# Refining an antibody Fv against a response regulatory protein

The target was a response regulatory domain-containing protein from Cyanobacteriota.

Target sequence: MALVLIIDDAAFSRRMIRKFLQVDGYEILEASNGREGLEMVHKHQPNCVLADILMPEMNGFEFLQALQDEQLKIPTIIISADIQDGSRNQSYQLGAVNFINKPPKESELRAAVQQVLNTKE

Starting Fv, numbered sequentially along each chain: VH: QVQLVQSGAEVKKPGASVKVSCKASGYTSKFGSYHWVRQAPGQGLEWMGRILLSFDSTKYAPRLQDRVTMTRDTSTSTVYMELSSLRSEDTAVYYCARKEPITSLGDEQKFYWGQGTTVTVSS VL: DVVMTQSPLSLPVTLGQPASISCKSSQSLVNIGGFTLLNWFQQRPGQSPRRLIYKVSNRASGVPDRFSGSGSGTDFTLKISRVEAEDVGVYYCMQSTELPPTFGQGTRLEIK

The predicted pose of the binder on its target:
């Protein structure tokens, strides 16, 4: 059973993402900011992370950087309302494996997570 | 602008310990990392370890891990490297380096070095 | 540990001429997401190191454009298009893709 961590400070966003992913049978963890998210990564070693950029305490860029600094090889998809090309490019430069605009479409989100979990092989 | 100021030169005898400080002045993020790198006379750079500020998580070079400890004092923006059971081959310049996280769109990741601290181990 | 091997270890260069330094890793440095955490540092005589290049080919702020980095996988190169007197020093590659981060042995650049 694959373990997916959702990091987003908006409870509605987390619930929508969880609802979309429930049909695929993942175990879902949630965090409300990047610091909590990083703590959950240390404790649970998720197979995939879905993270927002704009979050209190530790934002999505800082979270991605922390994974690099710790040499943690956990695939992370950014899901963000910030549609600027700069945000997409910087997310990839920091190691994001995909970038999805908010609000995510269910089919796009599910395909992106499946791709991440299937290509780990 | 971040400046890293390290403690002054030290002379130690074999078997002693040394604790080098590295104080950041100017604004720094509460995240990111500090690294310690040493350089023996006429030699190359050797990574000793790092401390990550999010949880004070440390990792040390395997050949030093039994003798090195890295800590920090958040109230003074200071990190410390302590090396115990000193030997003559520990004579080196010890550098701290600060790796800032990228916090905003368009930021370059900043990397700052301290001035170095000479530690001489002699009988 | 990932071993980083530089060549040459000593590089005498005539002023104004190009210089090239090779760095090879004992294993691929490609990280998740397809990028590589390969850095180049310069240490001038009597000074602390400074970062020249990060992520293989990106110049750090304030680094002259005569410095360039390239490479992929296990093979990396630092080039100086026209060596100037201020370029004298030792150059180190360093990988931080894998724990522990490791440096190459250094390449001493000197003016003939």
């Amino acid at each position: 059973m694959a373990l997916v961590l959702i990091i987003d400070d908006a409870a509605f966003s987390r619930r929508m993402i969880r609802k979309f992913l429930q049909v695929d049978g993942y175990e879902i963890l949630e965090a409300s900011n990047g610091r909590e998210g990083l703590e959950m990564v240390h404790k649970h070693q998720p197979n995939c992370v879905l993270a927002d950029i704009l979050m209190p305490e530790m934002n999505g860029f800082e979270f991605l950087q922390a994974l690099q600094d710790e040499q943690l090889k956990i695939p992370t998809i950014i899901i963000s309302a910030d549609i600027q090309d700069g945000s997409r490019n910087q997310s990839y430069q920091l190691g994001a494996v995909n970038f999805i605009n908010k609000p995510p479409k269910e089919s796009e989100l599910r395909a992106a997570v499946q791709q991440v979990l299937n290509t780990k092989e | 602008q971040v400046q890293l100021v390290q403690s002054g030169a030290e002379v130690k005898k074999p078997g002693a310990s040394v604790k080098v400080s590295c104080k950041a002045s100017g604004y720094t993020s509460k995240f990111g990392s500090y690294h310690w790198v040493r350089q023996a006379p006429g030699q190359g750079l050797e990574w000793m370890g790092r401390i990550l500020l999010s949880f004070d998580s440390t990792k040390y070079a395997p050949r030093l891990q039994d003798r090195v400890t890295m800590t920090r004092d958040t109230s003074t923006s200071t990190v410390y490297m302590e090396l115990s059971s000193l030997r003559s081959e520990d004579t080196a310049v010890y550098y701290c380096a600060r790796k800032e996280p990228i916090t905003s769109l368009g930021d370059e990741q900043k990397f700052y070095w301290g001035q170095g601290t000479t530690v001489t181990v002699s009988s | 540990d990932v071993v980083m091997t530089q060549s040459p270890l000593s590089l005498p260069v005539t002023l104004g001429q190009p210089a090239s330094i090779s760095c090879k890793s004992s294993q691929s440095l490609v990280n998740i997401g397809g990028f590589t955490l390969l850095n180049w540092f310069q240490q001038r005589p009597g000074q602390s190191p400074r970062r020249l290049i990060y992520k293989v080919s990106n110049r750090a702020s304030g680094v002259p454009d005569r410095f360039s980095g390239s490479g992929s996988g296990t093979d990396f190169t630092l080039k100086i298009s026209r060596v100037e007197a201020e370029d004298v020093g030792v150059y180190y590659c360093m990988q931080s893709t894998e724990l522990p981060p490791t440096f190459g042995q250094g390449t001493r650049l000197e003016i003939k």

All structures and changes in binding were computed predictions, not measurements.

## Step 1

Light-chain S96R replaced a CDR-L3 serine that made a backbone hydrogen bond to target Q71. The modelled interface deteriorated sharply, and the starting sequence remained the working design. No reliable binding arrangement emerged; arginine's length or positive charge may have suited this site poorly.

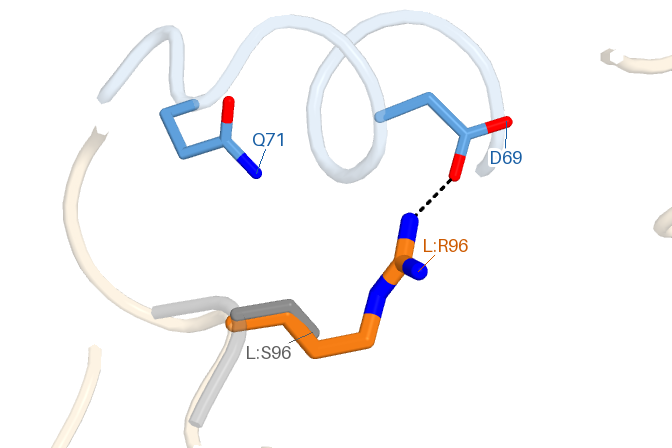
Light-chain S96R near target D69 and Q71, with the old side chain gray, the new one orange and target residues blue. These views use one predicted model apiece and draw its polar contacts as dashes; the discussion ignores those that don't recur across predictions.

## Step 2

Heavy-chain L52F was combined with light-chain F35Y and L37F. The old residues lay against target E70, Q68/G95 and Q68, respectively. The variant scored far below the working design and was dropped. It could not be placed with confidence, but all three side chains grew, so crowding was a possible cause.

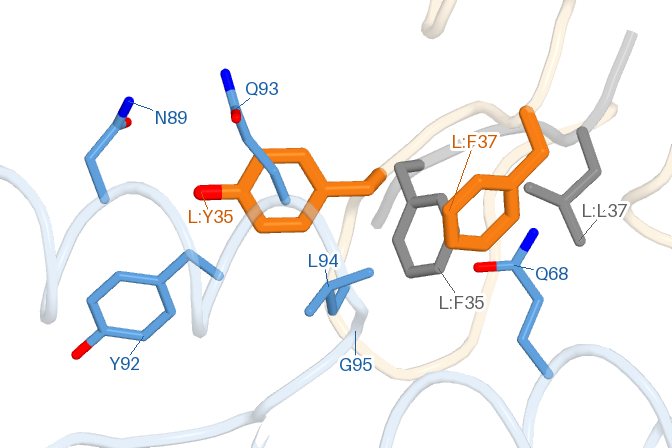
Light-chain F35Y and L37F near target Q68, Y92 and G95.

## Step 3

Heavy-chain K30D altered a lysine salt-bridged to target E57, while light-chain F35V and L99F altered residues touching target Q68/G95 and Q71. The set was predicted to be strongly deleterious and was discarded. Its geometry was uncertain. Aspartate may have repelled target E57, although no replacement could be blamed individually.

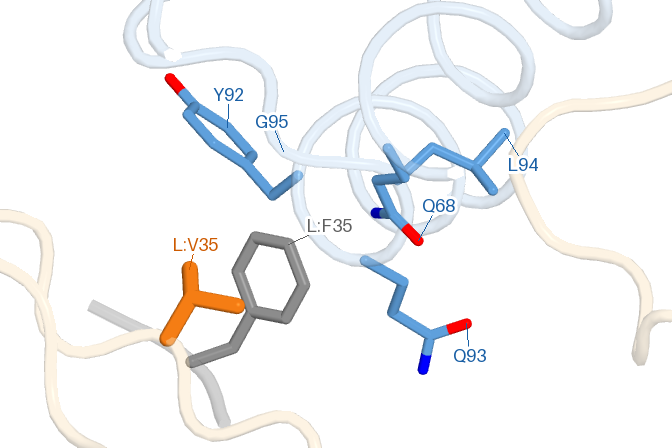
Light-chain F35V, overlaid on the earlier pose, near target Q68 and G95.

## Step 4

Heavy-chain S104L replaced a CDR-H3 serine with a backbone hydrogen bond to target Q90. The variant was expected to be a weaker binder and was not kept. Leucine reached target L54, N59 and F61, but neighbouring heavy-chain T103 lost its contacts with target N59 and E62. Accommodating the larger side chain probably displaced the loop.

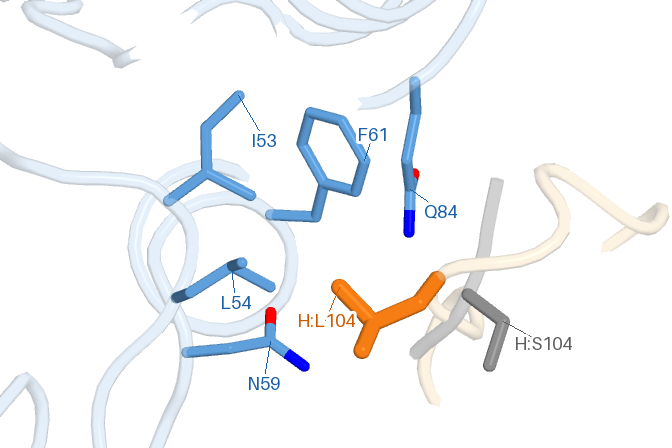
Heavy-chain S104L near target L54, N59 and F61.

## Step 5

Heavy-chain P101Y and I102V accompanied light-chain T97S. The proline only grazed target E62 and Q65, the isoleucine touched target Q90 and L94, and the threonine made a backbone hydrogen bond to target K73. The modelled interface improved, and all three replacements entered the working design.

Tyrosine lay along target E62, Q65, A66 and D69 and hydrogen-bonded to D69, which also gained contacts from heavy-chain S33, R50 and L52. Valine met target Q65 through packing and a backbone hydrogen bond, while serine kept threonine's bond. A broad ring with a polar tip plausibly suited this acidic helix, though this step did not separate the contributions.

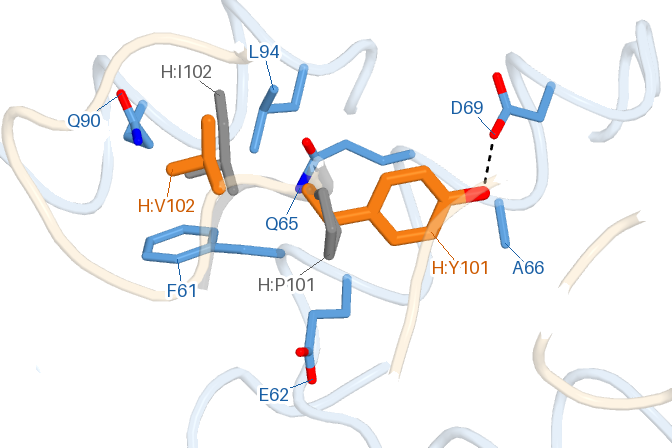
Heavy-chain P101Y and I102V near target E62, Q65, D69 and L94.

## Step 6

Heavy-chain F31V, F55Y and K99D came together. F31 had covered target E57, M58 and E62, F55 had touched target R35, L38 and E39, and K99 had formed a salt bridge with target D69. This variant scored far below the working design and was rejected. No dependable complex was obtained, but charge reversal beside target D69 was a plausible contributor.

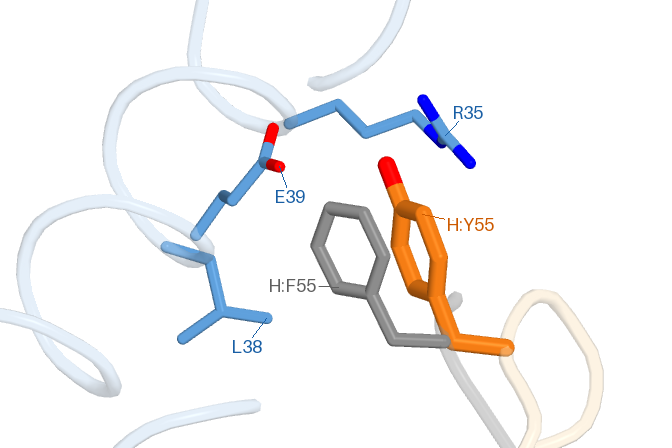
Heavy-chain F55Y, overlaid on the earlier pose, near target R35, L38 and E39.

## Step 7

Heavy-chain Y101P restored proline where tyrosine contacted target E62, Q65, A66 and D69. The reversal was predicted to be deleterious, so tyrosine stayed. Proline scarcely reached the helix, heavy-chain S33 lost its bond to target D69, and heavy-chain V102 lost its hold on target Q65. This isolated a benefit from tyrosine, which apparently also helped position its neighbours.

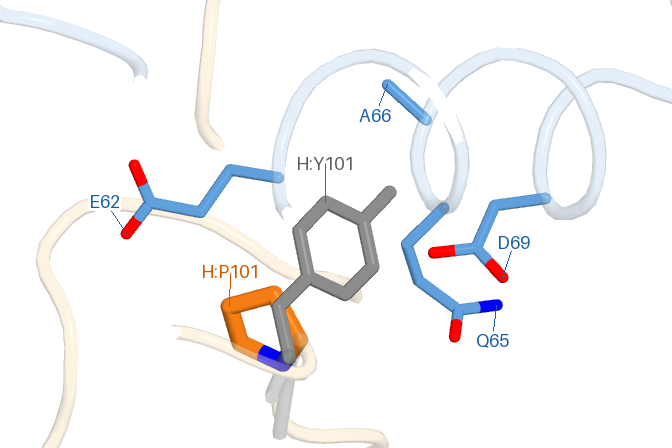
Heavy-chain Y101P near target E62, Q65, A66 and D69.

## Step 8

Heavy-chain K99L and E100N replaced the lysine paired with target D69 and a glutamate that brushed target Q65. The modelled interface deteriorated greatly, and neither was retained. The new contacts were uncertain, but leucine cannot form a salt bridge, again suggesting that target D69 favored a positive partner.

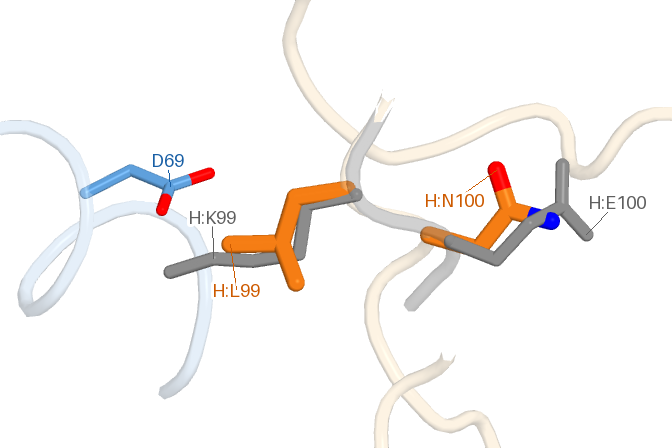
Heavy-chain K99L and E100N, overlaid on the earlier pose, near target D69.

## Step 9

Light-chain K55Q and E98D changed a lysine hydrogen-bonded to target Q93 and a glutamate salt-bridged to target K73. A much weaker binder was expected, and the pair was set aside. The Fv had no convincing placement. Aspartate kept the charge but may have lacked the reach, or glutamine may have substituted poorly for lysine.

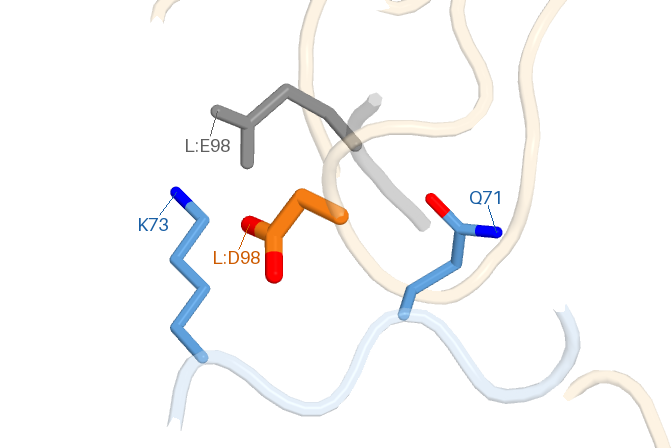
Light-chain E98D near target Q71 and K73.

## Step 10

Heavy-chain V102P joined light-chain L37T and S96E, at positions contacting target Q65, Q68 and Q71, respectively. The combination was predicted to be roughly neutral, leaving the working design unchanged.

Proline touched target Q65 and L94 without valine's backbone bond, and threonine largely withdrew from target Q68. Glutamate kept the backbone bond to target Q71 but brought like charge near target D69. Elsewhere, heavy-chain K30 lost its salt bridge, while heavy-chain G106 and D107 gained backbone bonds to target Q90. Gains and losses may have cancelled.

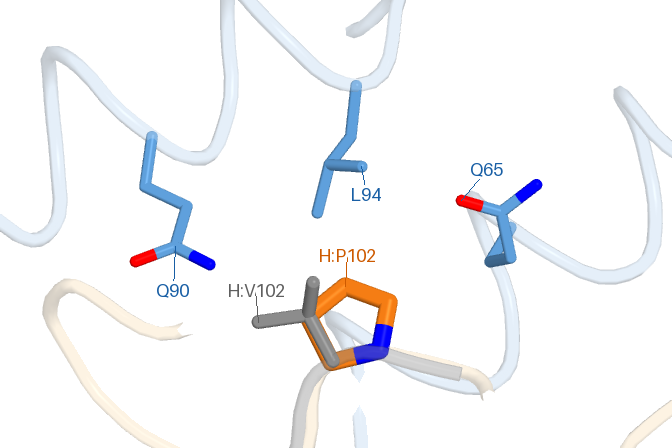
Heavy-chain V102P near target Q65, Q90 and L94.

## Step 11

Heavy-chain S54A removed the hydroxyl from a CDR-H2 serine that only skimmed target R35, L38 and M58 in the working design. The variant scored above that design and succeeded it. Alanine made a backbone hydrogen bond to target R35, as serine had in the starting model. Its methyl group may have sat more comfortably near the nonpolar target L38 and M58.

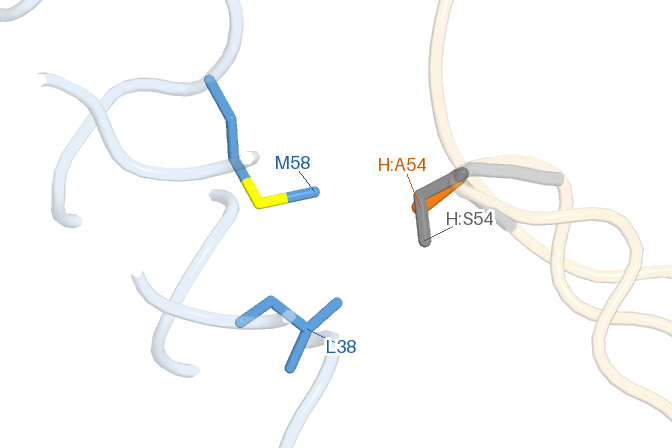
Heavy-chain S54A near target L38 and M58.

## Step 12

Heavy-chain F55D and T103I were tested with light-chain E98L. The phenylalanine had touched target R35, L38 and E39, the threonine target N59 and E62, and the glutamate target K73. The predicted effect was severely deleterious, and none was adopted. Without a trustworthy structure, lost aromatic packing and a lost salt bridge remained only candidate explanations.

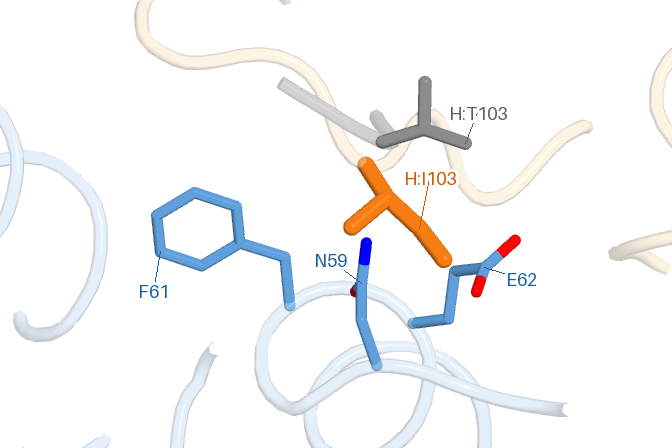
Heavy-chain T103I, overlaid on the earlier pose, near target N59, F61 and E62.

## Step 13

Heavy-chain F55S and Y101L replaced two rings, one against target R35, L38 and E39, the other along the target helix from E62 to D69. The variant scored far below the working design and was abandoned. Its binding mode was unresolved; the smaller side chains probably covered these helices less well.

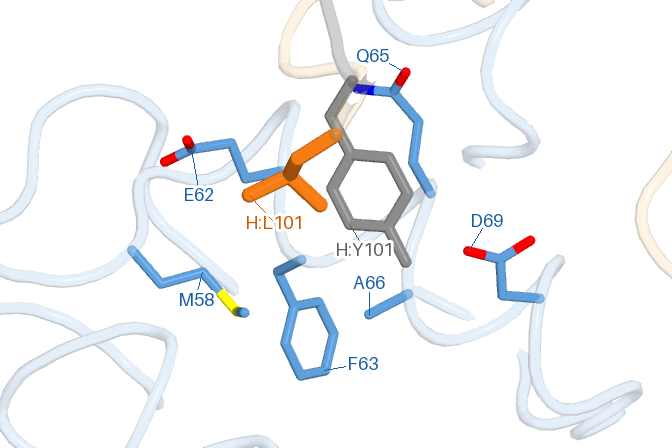
Heavy-chain Y101L, overlaid on the earlier pose, near target E62, Q65, A66 and D69.

## Step 14

Heavy-chain V102L was paired with light-chain F35V. The valine had contacted target Q65, and the phenylalanine target Q68 and G95. The pair was predicted to be beneficial and was carried forward.

Leucine kept the backbone bond to target Q65 and extended its packing to target F61, Q90 and L94. Heavy-chain H35 gained a hydrogen bond to target D69, whereas light-chain V35 made only glancing contacts. Better filling of a partly hydrophobic patch was the likely reason, although neither replacement was tested alone. Light-chain F35V, also present in step 3, was evidently tolerable here.

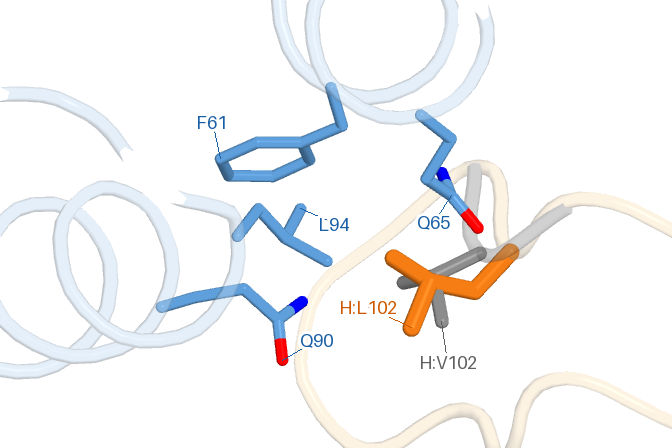
Heavy-chain V102L near target F61, Q65, Q90 and L94.

## Step 15

Heavy-chain F55V and light-chain E98V replaced a ring now resting on target L38, E39 and H42 and the glutamate paired with target K73. The modelled interface deteriorated, so both were rejected. Heavy-chain V55 no longer reached target H42, and light-chain V98 lost the salt bridge. New salt bridges from heavy-chain R50 and K59 to target E70 apparently did not compensate.

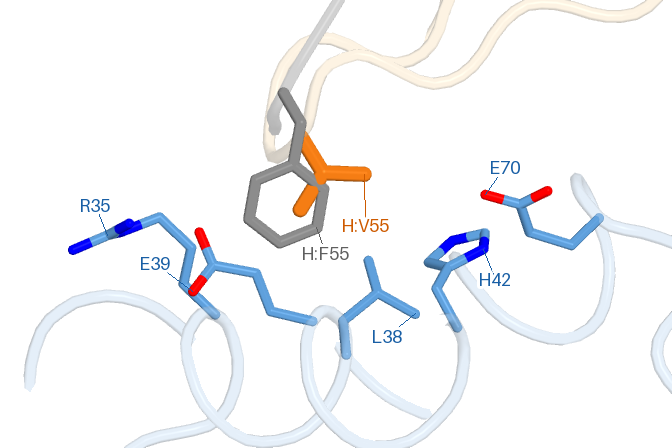
Heavy-chain F55V near target L38, E39 and H42.

## Step 16

Heavy-chain L105I changed a leucine lying against target F61, G86 and Q90. The variant scored about level with the working design, and leucine stayed. Isoleucine touched target F61, G86 and S87, while heavy-chain L102 lost contact with target L94. The site seemed to accept either branching pattern.

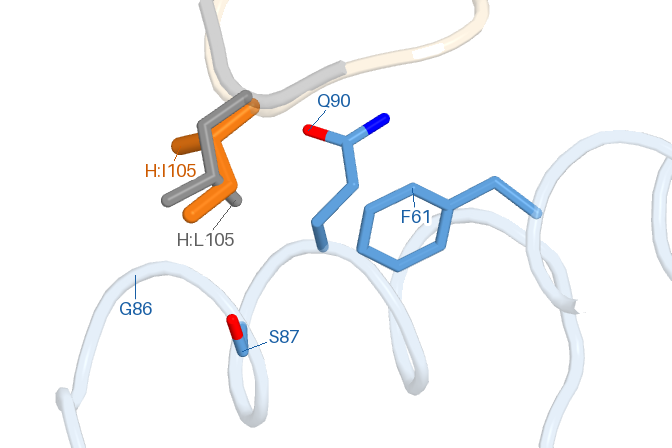
Heavy-chain L105I near target F61, G86, S87 and Q90.

## Step 17

Heavy-chain Y101P and light-chain E98L replaced the tyrosine spanning target E62 to D69 and the salt-bridge partner of target K73. The variant was expected to be a far weaker binder and was discarded. No credible complex emerged. The decline exceeded that of Y101P alone in step 7, suggesting an added cost from losing the glutamate, although the backgrounds differed.

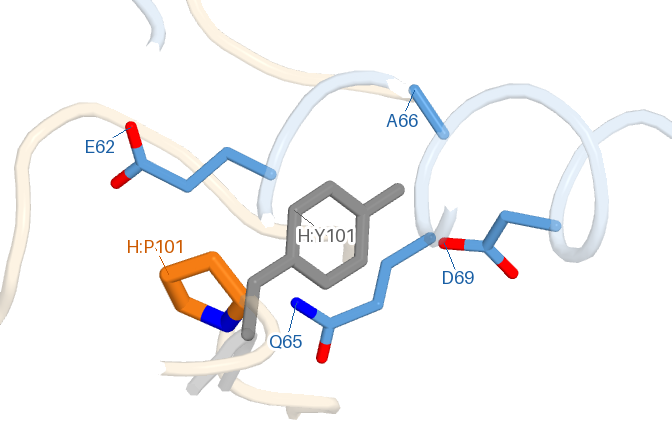
Heavy-chain Y101P, overlaid on the earlier pose, near target E62, Q65, A66 and D69.

## The final design and what the target favored

The best design, from step 14, scored far above the start and had a confidently predicted interface. It carried heavy-chain S54A, P101Y and I102L with light-chain F35V and T97S.

Final sequence: VH: QVQLVQSGAEVKKPGASVKVSCKASGYTSKFGSYHWVRQAPGQGLEWMGRILLAFDSTKYAPRLQDRVTMTRDTSTSTVYMELSSLRSEDTAVYYCARKEYLTSLGDEQKFYWGQGTTVTVSS VL: DVVMTQSPLSLPVTLGQPASISCKSSQSLVNIGGVTLLNWFQQRPGQSPRRLIYKVSNRASGVPDRFSGSGSGTDFTLKISRVEAEDVGVYYCMQSSELPPTFGQGTRLEIK

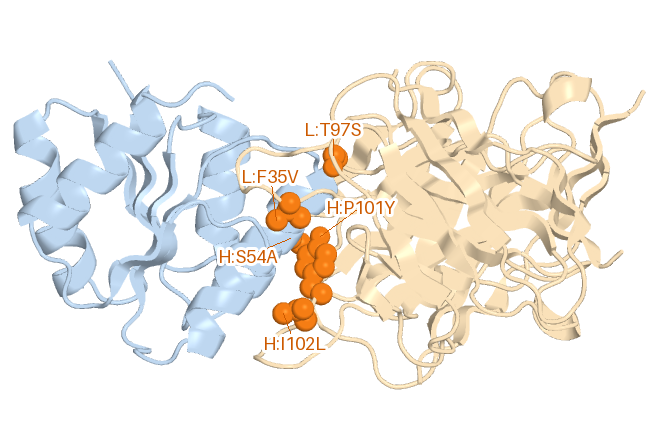
The final complex, with the target pale blue, the binder pale orange and side chains that differ from the start as orange spheres.

The predictions favored an interface centred on CDR-H3: tyrosine at heavy-chain 101 along the target's acidic helix, lysine at heavy-chain 99 beside target D69, and aliphatic side chains at heavy-chain 102 and 105 near target F61. They preferred small residues at heavy-chain 54 and 104. Farther out, they favored phenylalanine at heavy-chain 55 against target L38 and H42, and glutamate at light-chain 98 opposite target K73. Of these preferences, only those at heavy-chain 54, 101, 104 and 105 were probed by single replacements.

The predictions argued against removing the salt-bridge partners of target D69 and K73, shrinking the rings at heavy-chain 55 and 101, and placing arginine at light-chain 96. Added bulk appeared useful where it preserved neighbouring contacts, and costly where, as at heavy-chain 104, it disrupted them.